The binder, a nanobody, covers a patch of carbonic anhydrase formed by the end of a helix, the loop that follows it, and neighboring strands and loops. All structures and outcomes here are model predictions, untested by experiment.

Target sequence: MSHGKFATAINCIDGRCQVPVSAWMKEHFGIDYVDRITEPGPDKVLSGGSAENIESIKRKVMVSVNAHKSRVIAIAAHHDCAGNPVSMEDHWEQLRKCVVIVKSWKLPVKVVGLWVNEEWNVEVVDA

Starting nanobody: QVQLVESGGGLVQAGGSLRLSCAASGSTDDIFKYGWYRQAPGKQRDFLAVIRRSGRTDYADSVKGRFTISRDNAKNTAYLQMNSLKVEDTAVYYCAAKLVFEFEWSYWGQGTQVTVSS

Predicted complex (target, then binder):
């Protein structure tokens, strides 16, 4: 029996950005479900956080990839982020670093950086 | 791999109708949407319609109400029914398919010419 297709999102805990990211990934990658791994300000955590916090995120990503056969990982940042209150330009720079870091894990996946803008629409930062 | 072959183009008088077909072959199980585009001489390739696995469709404003996209999953075929054709609909019509996990349209057909005479 088919269980559908999964992708992986590393998302902010902020509920305002979770549906936009999931809808975008379903529309653009044709997957049925999004495994969501949350952090307050995930672009900050991945790009400059402690090794312990990064490893915790990686462990959860590995479950999504290995158990659910996810082949796409998105890292999503958003405007008005309490966990990372920096400019849009800083968010985009951090997202690009996050893409590099996640690609360094050498998983069989595509990696994309996503920005949720002031209108709660998704823009691609790095693909 | 997937190959797409369009058919059903030709010459038609303004006000007439045509039905285009896009037959997909190869590894078709991972196709989650089909799209139709067209390109007139000297113009960009323009989006017309898309149909998803679910059957949900979207259309460009220029063709809403006149064109209908459909799919037959048993035949791995998408269709574009074009009614009330106008001279400005003259173009090469392309089918595209998008695979699961792919960010871009994965495959394109070679195109079929539609010519609408006044």
């Amino acid at each position: 029996m088919s269980h559908g297709k999964f992708a992986t999102a590393i998302n902010c805990i902020d509920g305002r950005c979770q549906v936009p990211v999931s809808a975008w990934m379903k529309e653009h990658f044709g997957i049925d479900y999004v495994d969501r791994i949350t952090e307050p300000g995930p672009d900050k955590v991945l790009s400059g956080g402690s090794a312990e916090n990064i490893e915790s995120i990686k462990r959860k990503v590995m479950v999504s990839v290995n158990a659910h056969k996810s082949r796409v990982i998105a890292i999503a940042a958003h405007h008005d982020c309490a966990g990372n209150p920096v400019s849009m330009e800083d968010h985009w720079e951090q997202l690009r670093k996050c893409v590099v870091i996640v690609k360094s894990w050498k998983l069989p996946v595509k990696v994309v950086g996503l920005w949720v803008n002031e209108e709660w629409n998704v823009e691609v930062v790095d693909a | 791999q997937v190959q797409l072959v369009e058919s059903g183009g030709g010459l038609v008088q303004a006000g007439g109708s045509l039905r285009l077909s896009c037959a997909a072959s190869g590894s078709t199980d991972d196709i989650f949407k089909y799209g139709w585009y067209r390109q007139a001489p000297g113009k960009q390739r323009d989006f017309l319609a898309v149909i998803r696995r679910s059957g949900r469709t979207d259309y460009a404003d220029s063709v809403k109400g006149r064109f209908t996209i459909s799919r037959d999953n048993a035949k791995n075929t998408a269709y574009l029914q074009m009614n009330s054709l106008k001279v400005e609909d003259t173009a090469v019509y392309y089918c595209a398919a998008k695979l699961v996990f792919e960010f871009e349209w994965s495959y394109w057909g070679q195109g079929t010419q539609v010519t609408v005479s006044s």

Residues are numbered sequentially along each chain, not by an antibody scheme. On the target, the helix contributes W24 and K26 through F29, the strands F6, V72, K110, V112 and V124, and the loops K5, G30, I31, D32, K69 and R71. Each mutant is built on and compared with the baseline, the best design so far, which is initially the starting nanobody.

The E102→L mutant shows poorer predicted binding. Binder E102, in CDR3, forms a salt bridge with target K110, whereas leucine only grazes target H28, F29 and K110. The likely cost is a charge pair lost with little packing in return, and the baseline stands.

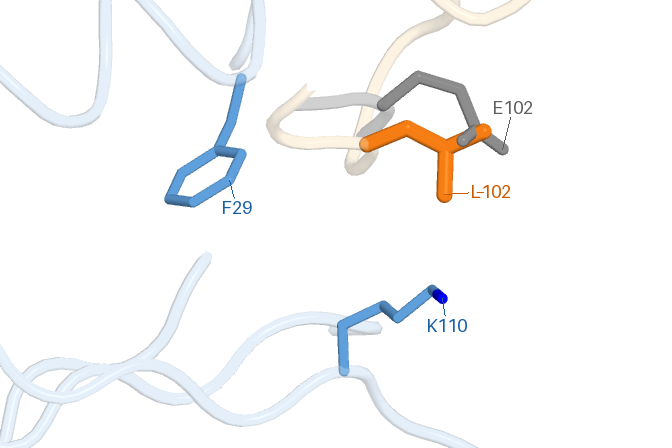
E102→L beside target F29 and K110, with the old side chain in gray, the new one in orange and target residues in blue. Each close-up shows one of several predicted models, with close polar atoms joined by dashes; the description keeps to bonds found in a majority of the models.

Calculations indicate that K33→S + F101→Y + E102→L + F103→L disfavors complex formation. In CDR1, serine gives up the lysine's salt bridge and backbone hydrogen bond to target E27. In CDR3, Y101 adds a hydrogen bond to the target F6 backbone, but the bridge to target K110 goes, and L103 rests on target H28 and F29 instead of W24, F29 and V124. Binder K98 and V100 also lose contacts. No single substitution can be blamed, and none is kept.

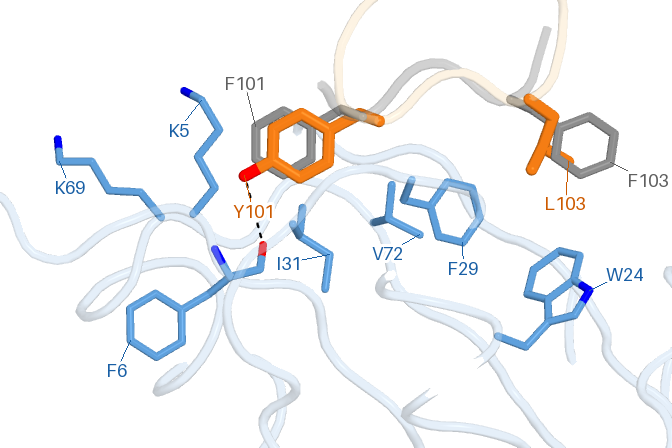
F101→Y and F103→L among target K5, F6, W24, F29, I31 and V72.

For D30→E + K33→T + R53→S + E102→L, the predicted binding outlook is strongly negative. The complex cannot be modeled reliably. The original residues, spread across the CDRs, form salt bridges with target K5, E27, D32 and K110, respectively, so removing several charges at once may be the cause. The baseline stands.

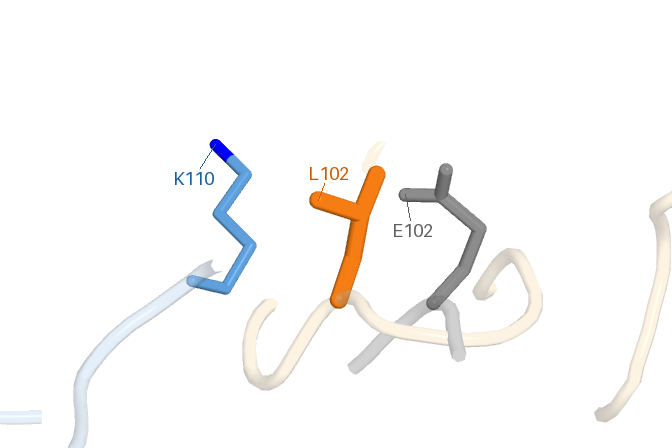
E102→L beside target K110.

After L99→K + F101→Y, the binder is predicted to hold the target more tightly than the baseline does. Position 99 in CDR3 only brushes target F29 with either side chain. Y101 keeps the phenylalanine's packing against target K5, I31, R71 and V72 and its backbone hydrogen bond with F29, while adding packing against target F6 and a hydrogen bond to its backbone. The new hydroxyl is a plausible source of the gain, though it is not tested alone. The salt bridges from binder D30 and E102 disappear, so neither seems essential. This mutant becomes the baseline.

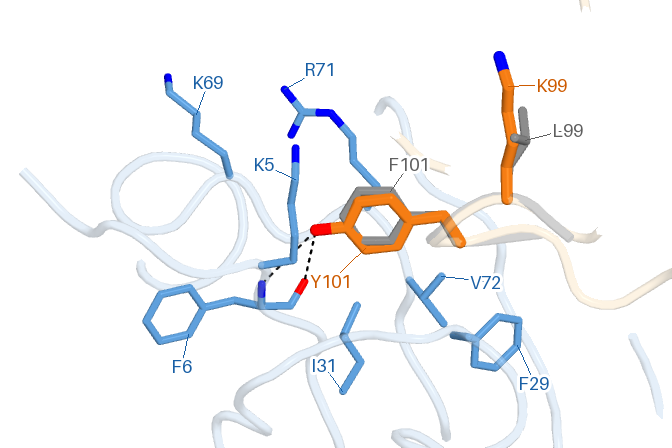
L99→K and F101→Y near target K5, F6, F29, I31, R71 and V72.

The F103→L mutant shows better predicted binding. In this baseline, binder F103 lies against target W24, H28, F29 and V124, and leucine keeps all but H28. The contacts do not explain the gain, although a smaller, more flexible side chain may fit this hydrophobic patch more comfortably. L103 is carried forward.

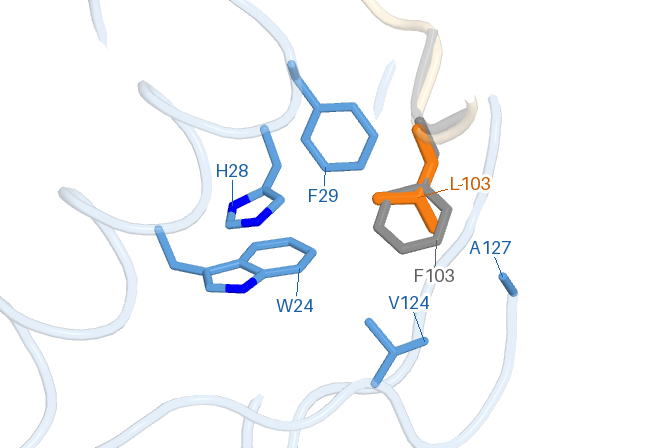
F103→L against target W24, H28, F29 and V124.

Calculations indicate that K99→H + Y101→W + E102→Q + L103→V strongly disfavors complex formation. Positions 99 and 102 remain marginal, and W101 keeps the tyrosine's hydrogen bonds and most of its packing. The shorter V103 reaches target F29 but no longer W24 or V124. That loss and the bulk of tryptophan are both possible causes. Binder D30 regains its bridge to target K5, but the baseline stands.

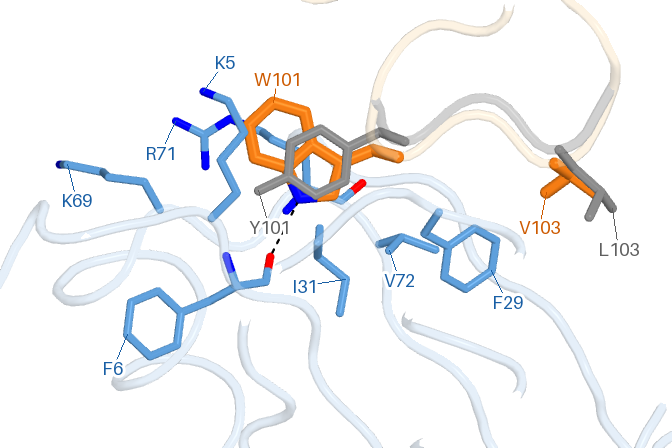
Y101→W and L103→V near target K5, F6, F29, I31, R71 and V72.

For F32→Y + S54→K + R56→S + V100→F, the predicted binding outlook is positive. In CDR1, Y32 keeps the ring's contact with target F29 and G30, extends it to E27, and hydrogen-bonds to the E27 backbone, a bond that binder K33 now loses. In CDR2, K54 gains a salt bridge with target D32, while S56 gives up one with E27. In CDR3, F100 covers target K5 and G30, as valine does. The credit cannot be divided, and all four substitutions enter the baseline.

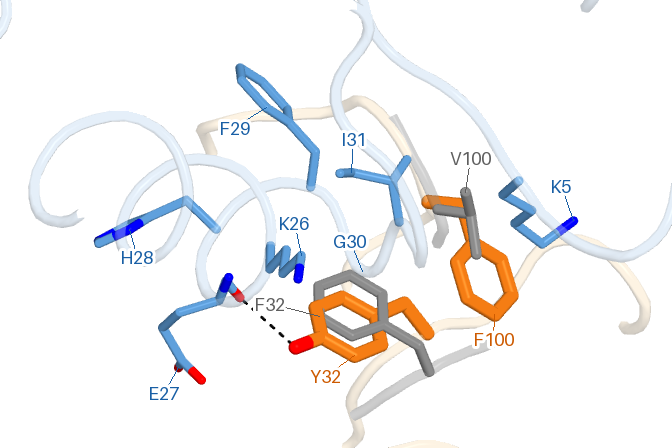
F32→Y and V100→F near target K5, E27, F29 and G30.

After Y101→M, the binder is predicted to hold the target far more loosely than the baseline does. Methionine still meets target K5, I31 and V72, and the backbone bond with F29 survives, but the R71 contact and the hydrogen bond to F6 are gone. Hydrophobicity alone therefore seems insufficient at this site, and Y101 stays.

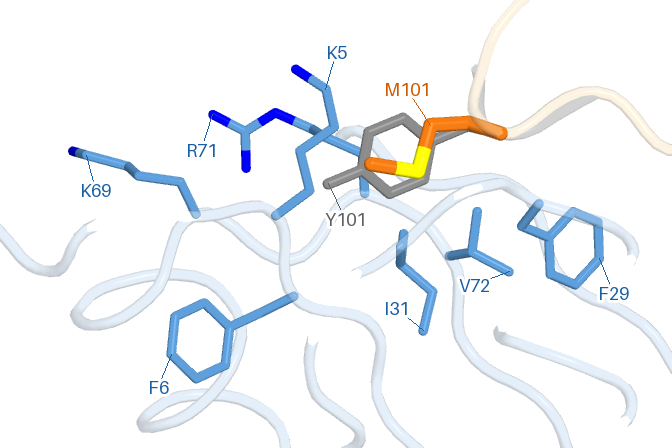
Y101→M among target K5, F6, F29, I31, R71 and V72.

The R52→T + R53→N + D58→E + F100→V mutant shows poorer predicted binding. In CDR2, T52 loses the arginine's salt bridge with target E27, while positions 53 and 58 have no lasting target contact before or after. V100 touches target K5 but not G30, and binder K98 loses its hydrogen bond to the target H28 backbone. Any of these losses could contribute, and the baseline stands.

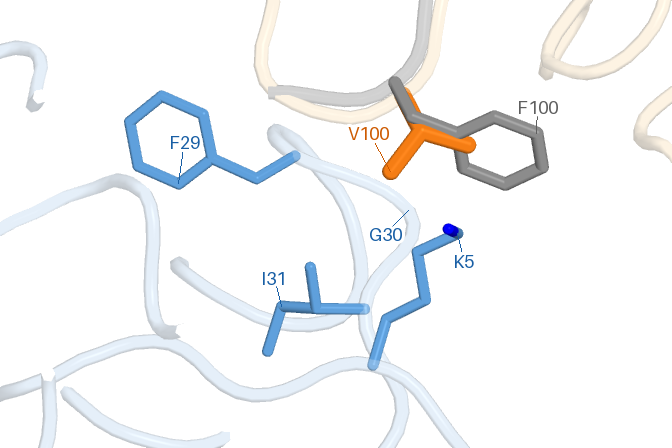
F100→V near target K5, F29, G30 and I31.

Calculations indicate that K98→R + F100→T + Y101→D + L103→I strongly disfavors complex formation. No dependable bound structure emerges, so the new contacts are unknown. The substitutions strip both aromatic rings from the middle of CDR3 and put a short acid where tyrosine meets the nonpolar target I31 and V72, which may explain the result. None is kept.

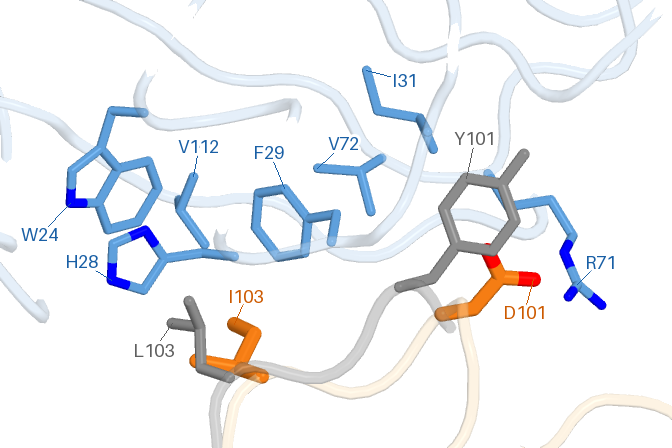
Y101→D and L103→I, laid onto the baseline's pose, near target W24, F29, I31, R71 and V72.

For L103→A, the predicted binding outlook is strongly negative. Alanine retains target F29 but falls short of W24 and V124, and added packing between binder K98 and target H28 does not compensate. This single substitution suggests that position 103 must be long enough to span the hydrophobic patch, as the valine mutant also hints. L103 stays.

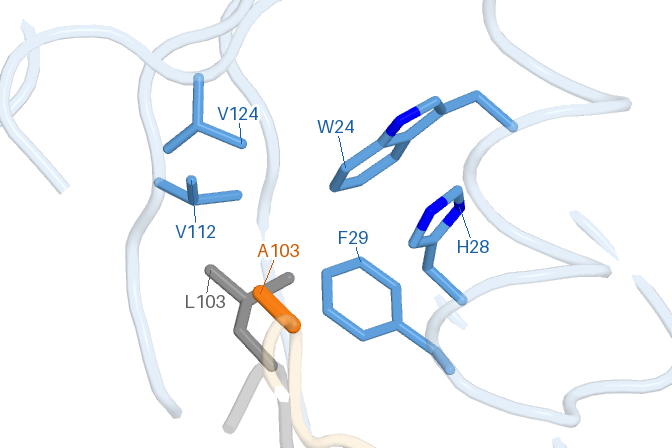
L103→A facing target W24, H28, F29 and V124.

After Y101→R, the binder is predicted to hold the target far more loosely than the baseline does. The model finds no convincing placement for the nanobody. Arginine removes the ring and would bring a positive charge close to target K5 and R71, so poor packing and repulsion are both plausible. The baseline stands.

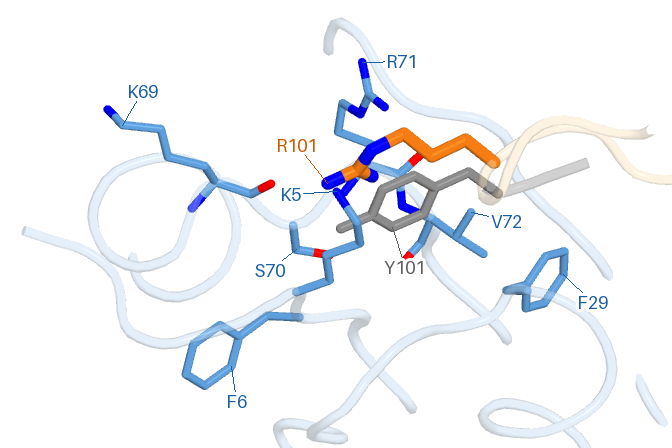
Y101→R, laid onto the baseline's pose, near target K5, F6, K69, R71 and V72.

The K98→R + Y101→W mutant shows much poorer predicted binding. R98 keeps the hydrogen bond to the target H28 backbone, and W101 reproduces the tyrosine's contacts, so the contacts offer no explanation. Both side chains are larger and may fit less well, but neither is tested alone. The baseline stands.

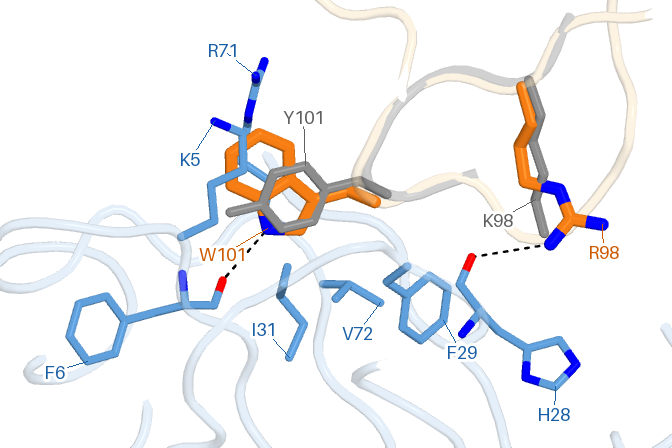
K98→R and Y101→W near target K5, F6, H28, F29, R71 and V72.

Calculations indicate that Y32→E + R52→Y + K98→V + F100→N strongly disfavors complex formation. The binding mode is too uncertain to assign contacts. The mutant removes the rings over target G30 and the side chains that bond to target E27 and H28. It also places an acid near E27, where repulsion would be expected. None of this is carried forward.

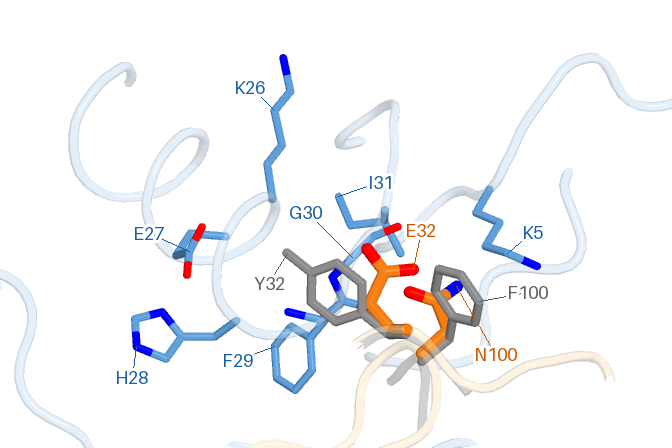
Y32→E and F100→N, laid onto the baseline's pose, near target K5, E27, F29 and G30.

For K54→R + D58→E + F100→V + W105→M, the predicted binding outlook is negative. R54 preserves the salt bridge with target D32, and positions 58 and 105 make no persistent target contact with either residue. The visible difference is that V100 again loses target G30. This suggests that the larger ring helps, although an indirect effect of the other substitutions remains possible. The baseline stands.

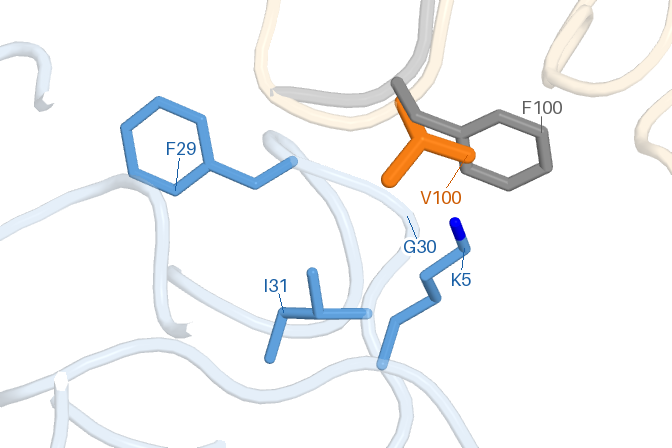
F100→V beside target K5, F29, G30 and I31.

After Y32→L, the binder is predicted to hold the target far more loosely than the baseline does. Leucine touches only target G30, losing the packing against E27 and F29 and the hydrogen bond to the E27 backbone. Binder K54 also loses its bridge to target D32, so the tyrosine may help seat CDR2 as well. Y32 stays.

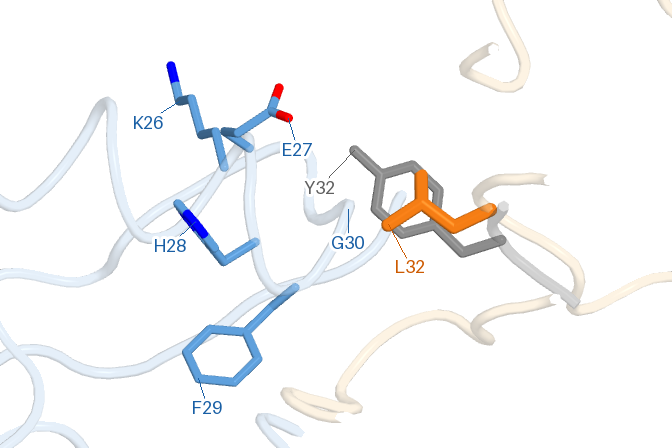
Y32→L at the end of the target helix, near E27, H28, F29 and G30.

The K54→R + Y101→Q + E102→M + L103→N mutant shows much poorer predicted binding. No reliable complex is obtained. Polar amides replace the tyrosine and leucine that cover target I31, V72, W24 and V124, a likely cause given that both positions are sensitive to single substitutions. The baseline stands.

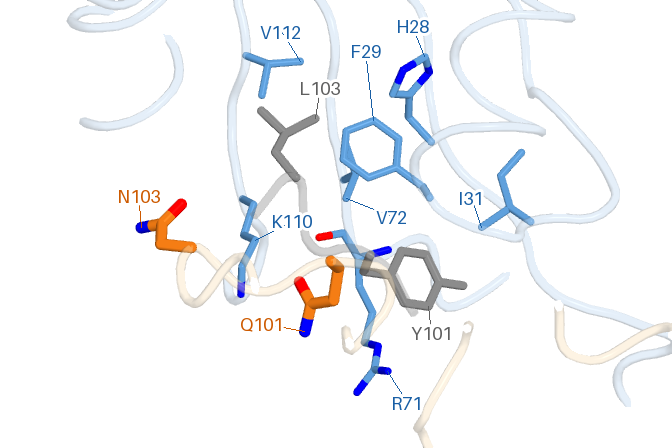
Y101→Q and L103→N, laid onto the baseline's pose, near target F29, I31, R71 and V72.

The best design overall carries F32→Y + S54→K + R56→S + L99→K + V100→F + F101→Y + F103→L. It is predicted to bind far better than the starting nanobody, with moderate confidence in the modeled interface.

Final nanobody: QVQLVESGGGLVQAGGSLRLSCAASGSTDDIYKYGWYRQAPGKQRDFLAVIRRKGSTDYADSVKGRFTISRDNAKNTAYLQMNSLKVEDTAVYYCAAKKFYELEWSYWGQGTQVTVSS

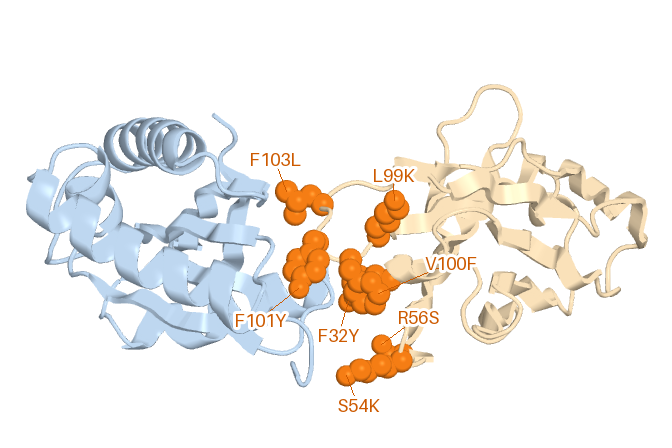
The final complex, with the target in pale blue, the binder in pale orange and side chains that differ from the start as orange spheres.

Against this target, the predictions favor an interface carried by binder positions 32, 101 and 103. Tyrosine at 101 lies among target K5, I31, R71 and V72 and hydrogen-bonds to the F6 backbone. Tyrosine at 32 covers the helix end and bonds to the target E27 backbone. Leucine at 103 spans target W24, F29 and V124, and is preferred to both phenylalanine and alanine. Support from combined substitutions is less direct for phenylalanine at 100 over target K5 and G30, lysine at 98 bonded to the target H28 backbone, and basic residues at 33 and 52 facing target E27 and at 54 facing target D32. The predictions argue against aliphatic or charged replacements for the tyrosines, short or polar side chains at 103, and leucine at 102. Tryptophan at 101 and the removal of several salt bridges at once also appear only in mutants with poorer predicted binding.